The binder covered a patch of strands and loops where nonpolar side chains lay among acidic ones. This surface belonged to a Rad52/22 family double-strand break repair protein, and the binder was a helical miniprotein of 67 residues. All structures and outcomes described here were predicted by computation, and none was tested experimentally.

The target sequence, possibly a single domain of the protein: MTNLAHWDRFADIDPQFTKPITGKQYKGTSPNPQYVIRCLTEMFGPVGHGFGWDVVAEDFIPLGDEVLHWCRIKFWHTDRSNTFDAYGQTKALMKTRNGMMMDEDAPKKSLTDAIIKAASQIGIAANIFLGRWDDQKHVAKVEAEYRAEDRKAEADAAQIAIDSLNSAATIEAMAAIWSDLPRNIQADRRVIAAKDQRKNELQPKAAA

The starting binder: MTAREILIRYFIARLRYLIRRRRDSGDDDEEERESWRRQMSVAIRRLSRLSDGEEVRELAREFRQYL

Modelled complex:
């Protein structure tokens, strides 16, 4: 097992779960926090079981006229005793052109930021943070790869559905299999053809 | 405005927000009540430590009565 096994799995995340960072300070791409949790879940199992964190410190500090909230978490995956720290931060009070604005969710946002930072230390979305997503050809390749994976998963699910329909012994069993299929699989022309063929095979033939 | 003055104003505003949030939620949500109490306590403690006058100190005592 290589030391980069976890890193390489999600170093490039699915671009459909990202959005551009808006603003003037820098250009970049932001991963969706729920998608980051999904990646962790896929790698290690459910939150609390395969990975987790504890908030070990937080505070509000002044930065000029503004207020920063920060937190430090202890993050673990696989073995609860093997932890590492990550920091998150949010402007809890920010100067805008319309005056001072308070972000009431600052502690929650700091925690989310800390979790994303911890995930990046494991490798999730690492190629965004390494600057590789500045190359639009690279991002297009990543998107094509994820879409190809989606098509393969759909084709595999369609084949499983076809095999199940073909093995149904009665019209009632076939109909139950069909009704439980996801709508995108029900729309697949090969699955529809298999359903129609099996229905015909299981129907009593009219007497000549 | 000094750093201390900014934090005092911020914690007063935050405490007023937390009181409003508590009034808008029900009493029967034990998890929300515990989270709210913790957040109130942190902000009150910070406001008390920043106080150098009776006016702010008295306000901190008033906020504590909501606990």
């Amino acid at each position: 097992m290589t030391n980069l096994a976890h890193w390489d799995r999600f170093a490039d995340i699915d671009p459909q779960f990202t959005k551009p960072i808006t603003g003037k300070q820098y250009k970049g791409t932001s991963p969706n926090p729920q998608y980051v949790i999904r990646c962790l879940t896929e790698m290690f199992g459910p939150v609390g079981h395969g990975f987790g964190w504890d908030v070990v410190a937080e505070d509000f500090i002044p930065l000029g006229d503004e207020v920063l909230h920060w937190c430090r978490i202890k993050f673990w995956h696989t073995d609860r005793s093997n932890t590492f720290d990550a920091y998150g931060q949010t402007k809890a009070l920010m100067k805008t052109r319309n005056g001072m604005m308070m972000d009431e969710d600052a502690p929650k946002k700091s925690l989310t930021d800390a979790i994303i930072k911890a995930a990046s230390q494991i490798g999730i979305a690492a190629n965004i943070f390494l600057g590789r997503w500045d190359d639009q050809k690279h991002v297009a390749k990543v998107e094509a790869e994820y879409r190809a994976e989606d098509r393969k998963a759909e084709a595999d699910a369609a084949q499983i559905a076809i095999d199940s329909l073909n093995s149904a012994a009665t019209i009632e069993a076939m109909a139950a299999i069909w009704s439980d299929l996801p709508r995108n699989i029900q729309a697949d022309r090969r699955v529809i053809a298999a359903k129609d063929q099996r229905k015909n095979e299981l129907q009593p033939k009219a007497a000549a | 405005m000094t750093a201390r003055e900014i934090l005092i104003r911020y914690f007063i505003a935050r405490l007023r927000y937390l009181i409003r949030r508590r009034r808008d939620s029900g009493d029967d949500d034990e998890e929300e009540r515990e989270s709210w109490r913790r957040q109130m306590s942190v902000a009150i403690r910070r406001l008390s430590r920043l106080s150098d006058g009776e006016e702010v100190r008295e306000l901190a005592r008033e906020f504590r009565q909501y606990l």

In the starting model, the binder's first helix laid Ala3, Ile6, Leu7, Tyr10, Phe11 and Tyr17 against the target, while Arg46 on its second helix formed a salt bridge with target Asp59. Each mutant was compared with its parent, the best design up to that point.

The double mutant I6E+Y17N was computed to be unfavorable. In the parent, binder Ile6 rested against target Asp65, and Tyr17 against target Met102 and Glu104; the mutant could not be placed reliably. A glutamate may have been repelled by Asp65, and asparagine offered less surface than tyrosine, but the two effects could not be separated.

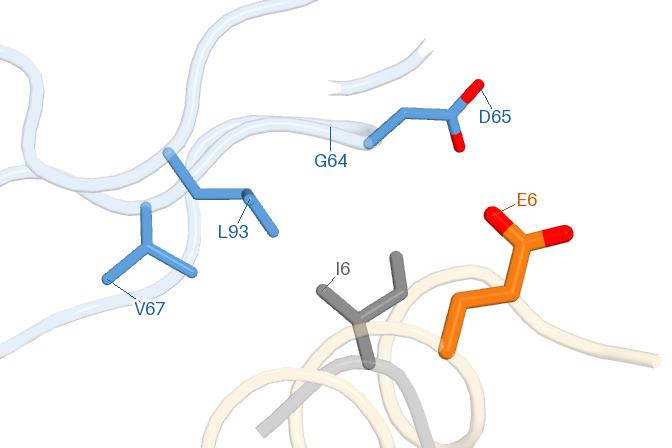
I6E is overlaid on the parent's pose near target Asp65, Val67 and Leu93, with the old side chain gray, the new one orange and target residues blue. Dashes in these pictures mark polar contacts in a single prediction; the text counts only contacts that most of the models share.

R14A was also expected to hurt. Binder Arg14 only grazed target Met102, Glu104 and Pro107, yet without it no dependable binding mode emerged. Such light contacts hardly explained the result, although a positive charge may have suited this acidic surface.

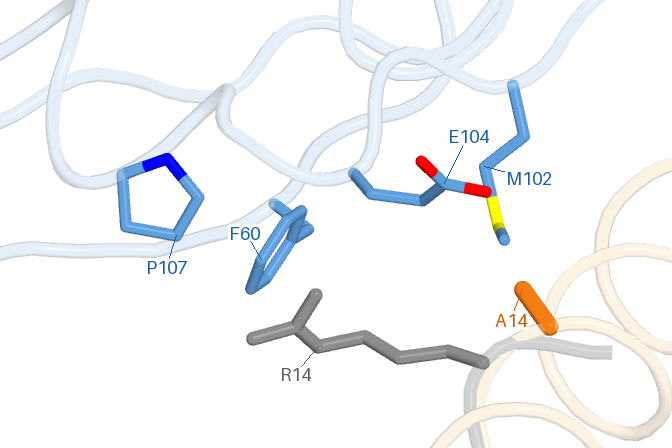
R14A is overlaid on the parent's pose beside target Phe60, Met102, Glu104 and Pro107.

A3S+S41A was computed to be favorable and became the parent. Ser3 lay against target Pro62 as alanine had, and binder position 41 made no lasting contact before or after. Elsewhere, binder Arg14 settled onto target Pro107. Alanine may have steadied the second helix, but neither mutation could be credited alone.

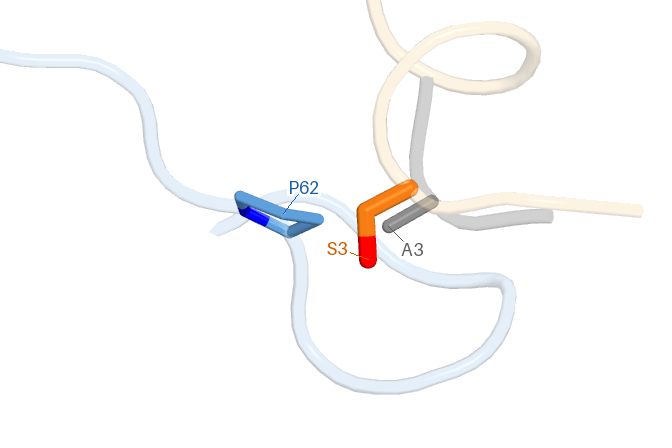
A3S is shown beside target Pro62.

The exchange R46K was computed to be neutral, and arginine stayed. Lysine preserved the salt bridge to target Asp59 but lacked the hydrogen bond that arginine made to the backbone of target Phe60, suggesting that this bond contributed little.

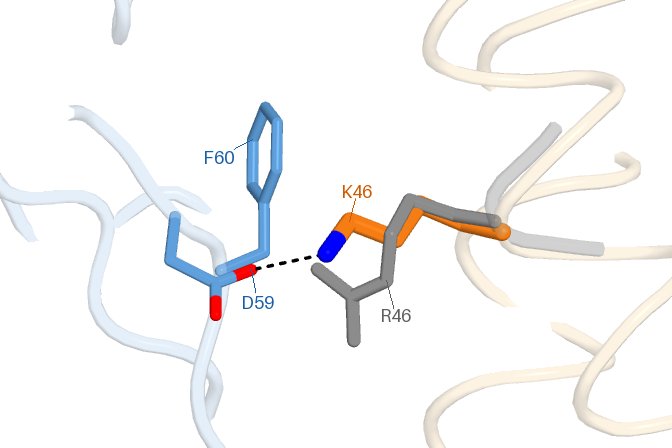
R46K is shown with target Asp59 and Phe60.

With L7F, binding was expected to be hurt badly. Binder Leu7 had fitted against target Pro62 and Val67, whereas the mutant had no trustworthy placement. Both side chains were nonpolar, so the larger, rigid ring was probably a poor match for the space.

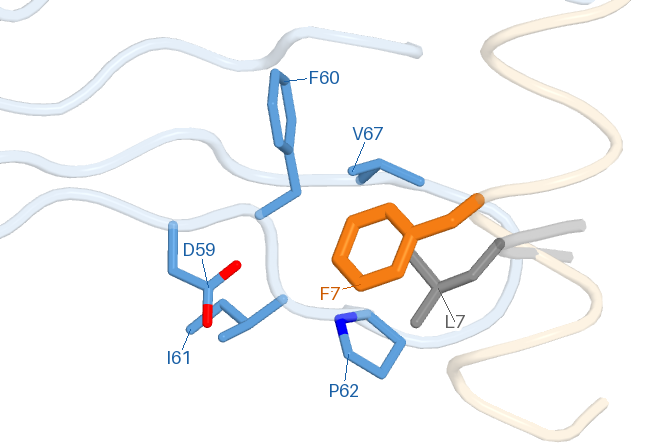
L7F is shown among target Phe60, Ile61, Pro62 and Val67.

Y10F, the removal of a hydroxyl group, was expected to help and was carried forward. Either ring sat against target Phe60, Val67, Ala92, Leu93 and Met102. With these partners unchanged, a likely explanation was that phenylalanine spared the cost of drawing a polar group out of water into nonpolar surroundings.

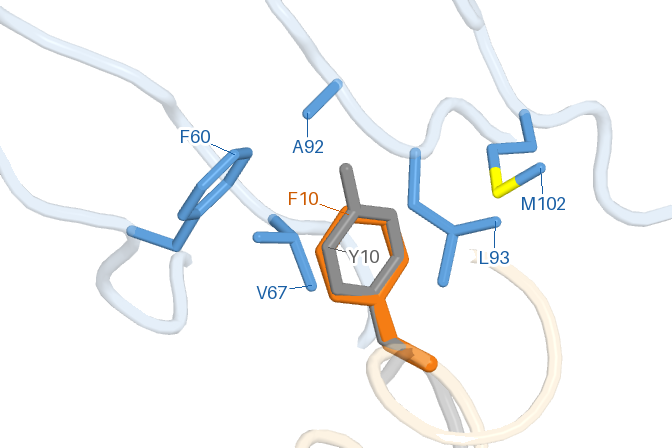
Y10F is shown against target Phe60, Val67, Ala92, Leu93 and Met102.

At the same position, F10L was computed to be strongly unfavorable. The parent's ring had spanned that nonpolar cluster, and with leucine the binder's position became uncertain. Hydrophobicity alone was apparently insufficient without the reach and flat face of the ring.

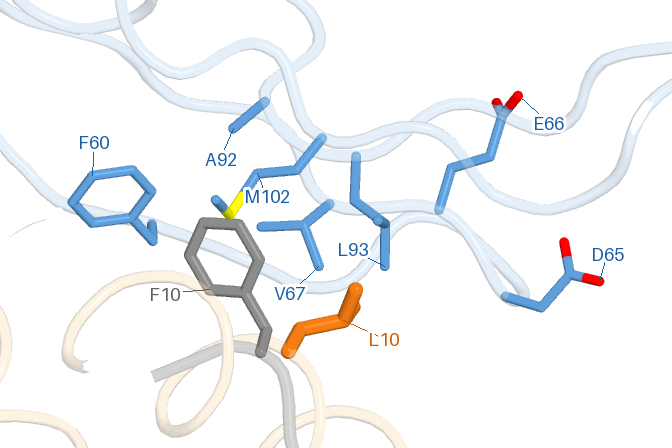
F10L is overlaid on the parent's pose near target Phe60, Val67, Ala92, Leu93 and Met102.

Together, F11L+R46K were expected to hurt severely. In the parent, binder Phe11 leaned on target Phe60, while Arg46 engaged that residue's backbone and target Asp59. The mutant gave no credible complex. The earlier neutrality of R46K cast suspicion on F11L, though this pair could not settle the matter.

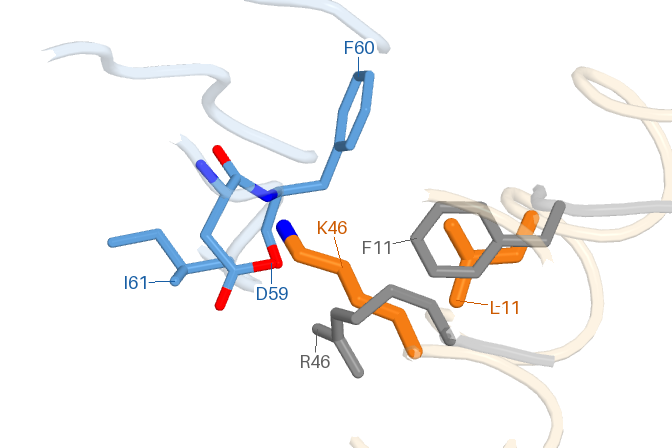
F11L+R46K is overlaid on the parent's pose beside target Asp59, Phe60 and Ile61.

I6N was computed to be unfavorable. Isoleucine had pressed against target Asp65, which asparagine merely brushed. Binder Ser3 lost target Pro62 and binder Leu7 lost target Val67, although binder Gln39 gained a contact with target Pro107. A nonpolar side chain at position 6 thus seemed to keep the start of the first helix seated.

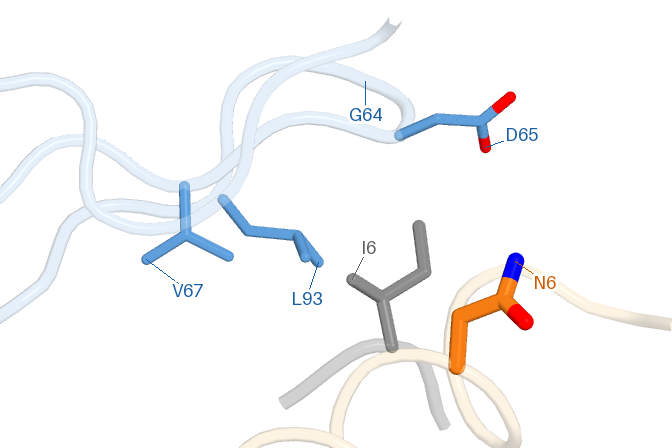
I6N is shown with target Gly64, Asp65, Val67 and Leu93.

F10I was expected to hurt greatly. Isoleucine still met target Phe60, Val67, Ala92 and Leu93, but it lost Met102, and the binder lay in a different orientation. As with leucine, a smaller aliphatic side chain appeared unable to stand in for the ring.

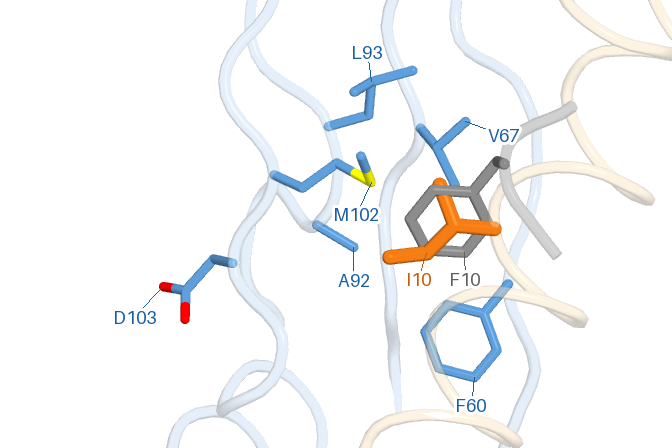
F10I is shown among target Phe60, Val67, Ala92, Leu93 and Met102.

For F11Y+R14V, the computed effect was highly unfavorable. In the parent, binder Phe11 and Arg14 both touched target Phe60, and Arg14 also met target Pro107 and hydrogen-bonded to the backbone of Glu104. The mutant docked differently: Tyr11 lay against target Met102 and Glu104, hydrogen-bonding to the latter, while Val14 scarcely reached target Leu93 and Met102. The new hydrogen bond evidently did not repay the lost arrangement, though neither mutation could be blamed alone.

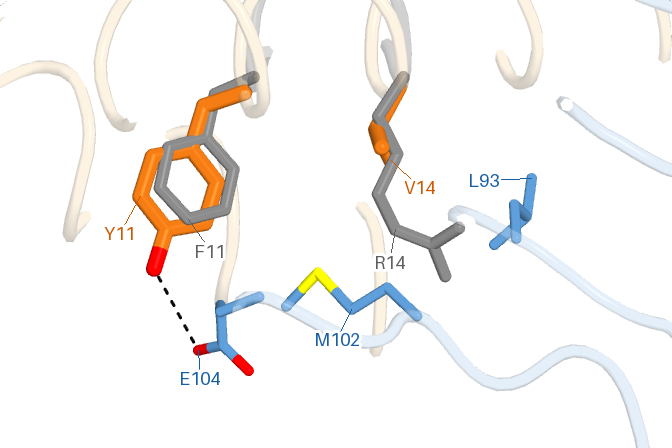
F11Y+R14V is shown with the parent overlaid on the mutant's pose, near target Leu93, Met102 and Glu104.

S3W+V42K was likewise computed to be very unfavorable. Binder Ser3 had rested on target Pro62, and Val42 had lightly touched target Glu58 and Phe60; no reliable placement was found for the mutant. Either the bulk of tryptophan or a charge beside the Phe60 ring could have been responsible.

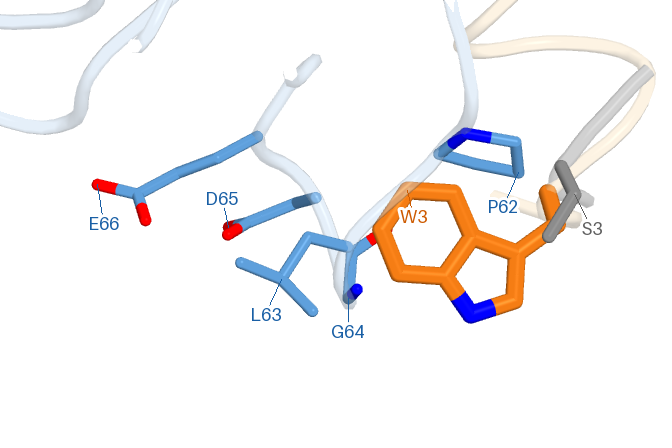
S3W is overlaid on the parent's pose beside target Pro62, Leu63, Gly64 and Asp65.

On its own, F11L was expected to hurt a great deal. Once the binder's Phe11 ring no longer met target Phe60, the complex could not be modelled with confidence. This mutation was therefore enough to account for the result of F11L+R46K, and it suggested that contact between the two aromatic rings mattered.

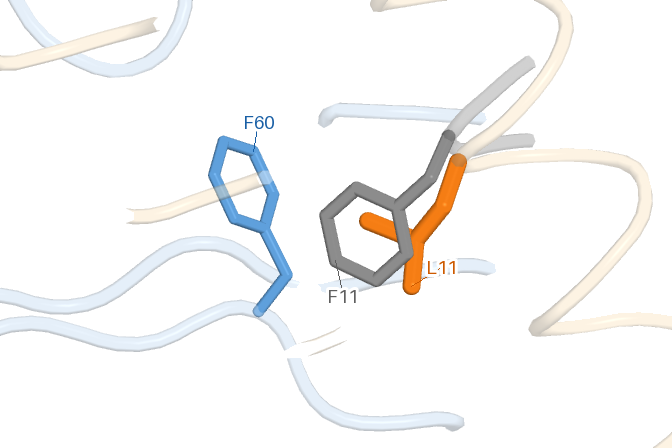
F11L is overlaid on the parent's pose next to target Phe60.

F10W was computed to be sharply unfavorable. Where binder Phe10 had nestled among target Phe60, Val67, Ala92, Leu93 and Met102, tryptophan left the binding mode in doubt. Its fused rings were probably too large for a site that had accepted tyrosine and preferred phenylalanine.

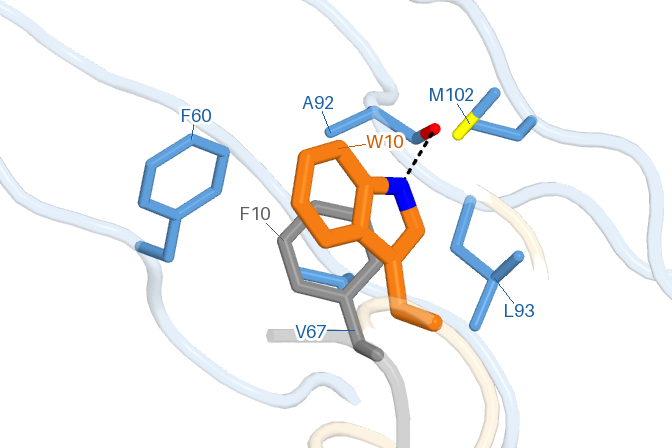
F10W is shown with target Phe60, Val67, Ala92, Leu93 and Met102.

R46W was expected to help, and it was kept. Tryptophan gave up arginine's salt bridge and backbone hydrogen bond, but it hydrogen-bonded to target Asp59 and lay across target Phe60 and Pro62. Binder Arg45 took over the salt bridge to Asp59, and binder Val42 also came against that residue, while Ser3 lost touch with Pro62. The gain plausibly came from covering more nonpolar surface while the target's carboxylate remained paired.

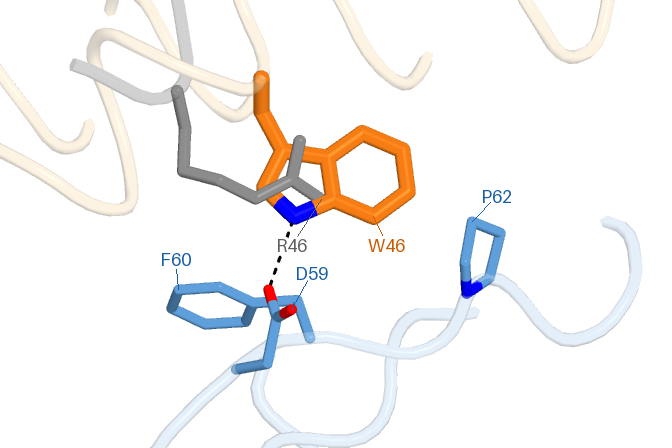
R46W is shown with target Asp59, Phe60 and Pro62.

The best design overall carried A3S+Y10F+S41A+R46W and was computed to be far more favorable than the starting binder. Its sequence was: MTSREILIRFFIARLRYLIRRRRDSGDDDEEERESWRRQMAVAIRWLSRLSDGEEVRELAREFRQYL

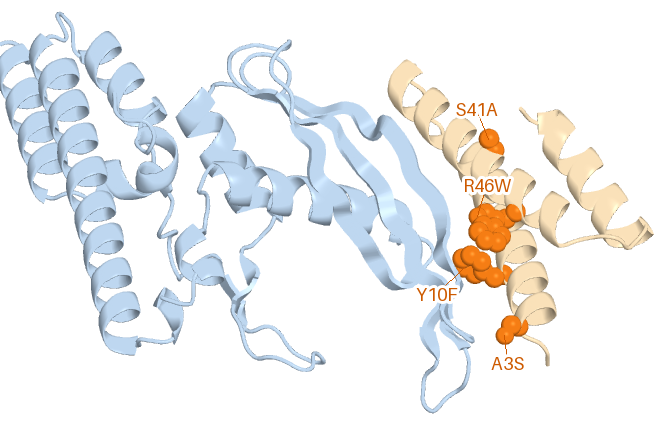
The whole final complex is shown with the target pale blue, the binder pale orange and the side chains that differ from the start as orange spheres.

Taken together, the predictions favored a binder with closely fitted nonpolar side chains around target Phe60. On the first helix, they preferred phenylalanine at position 10 against the cluster of target Phe60, Val67, Ala92, Leu93 and Met102, another phenylalanine at position 11 against Phe60, leucine at position 7 beside target Pro62, and isoleucine at position 6 by target Asp65. On the second helix, they preferred tryptophan at position 46, which combined packing with a hydrogen bond.

Around this core, binder arginines met the target's acidic residues in the final model: Arg14 and Arg20 at Glu104, Arg38 at Glu58, and Arg45 at Asp59. Of these only Arg14 was varied, and the predictions favored keeping it. They argued against aliphatic or oversized replacements at position 10, leucine at position 11, a phenyl ring at position 7, and a polar side chain at position 6.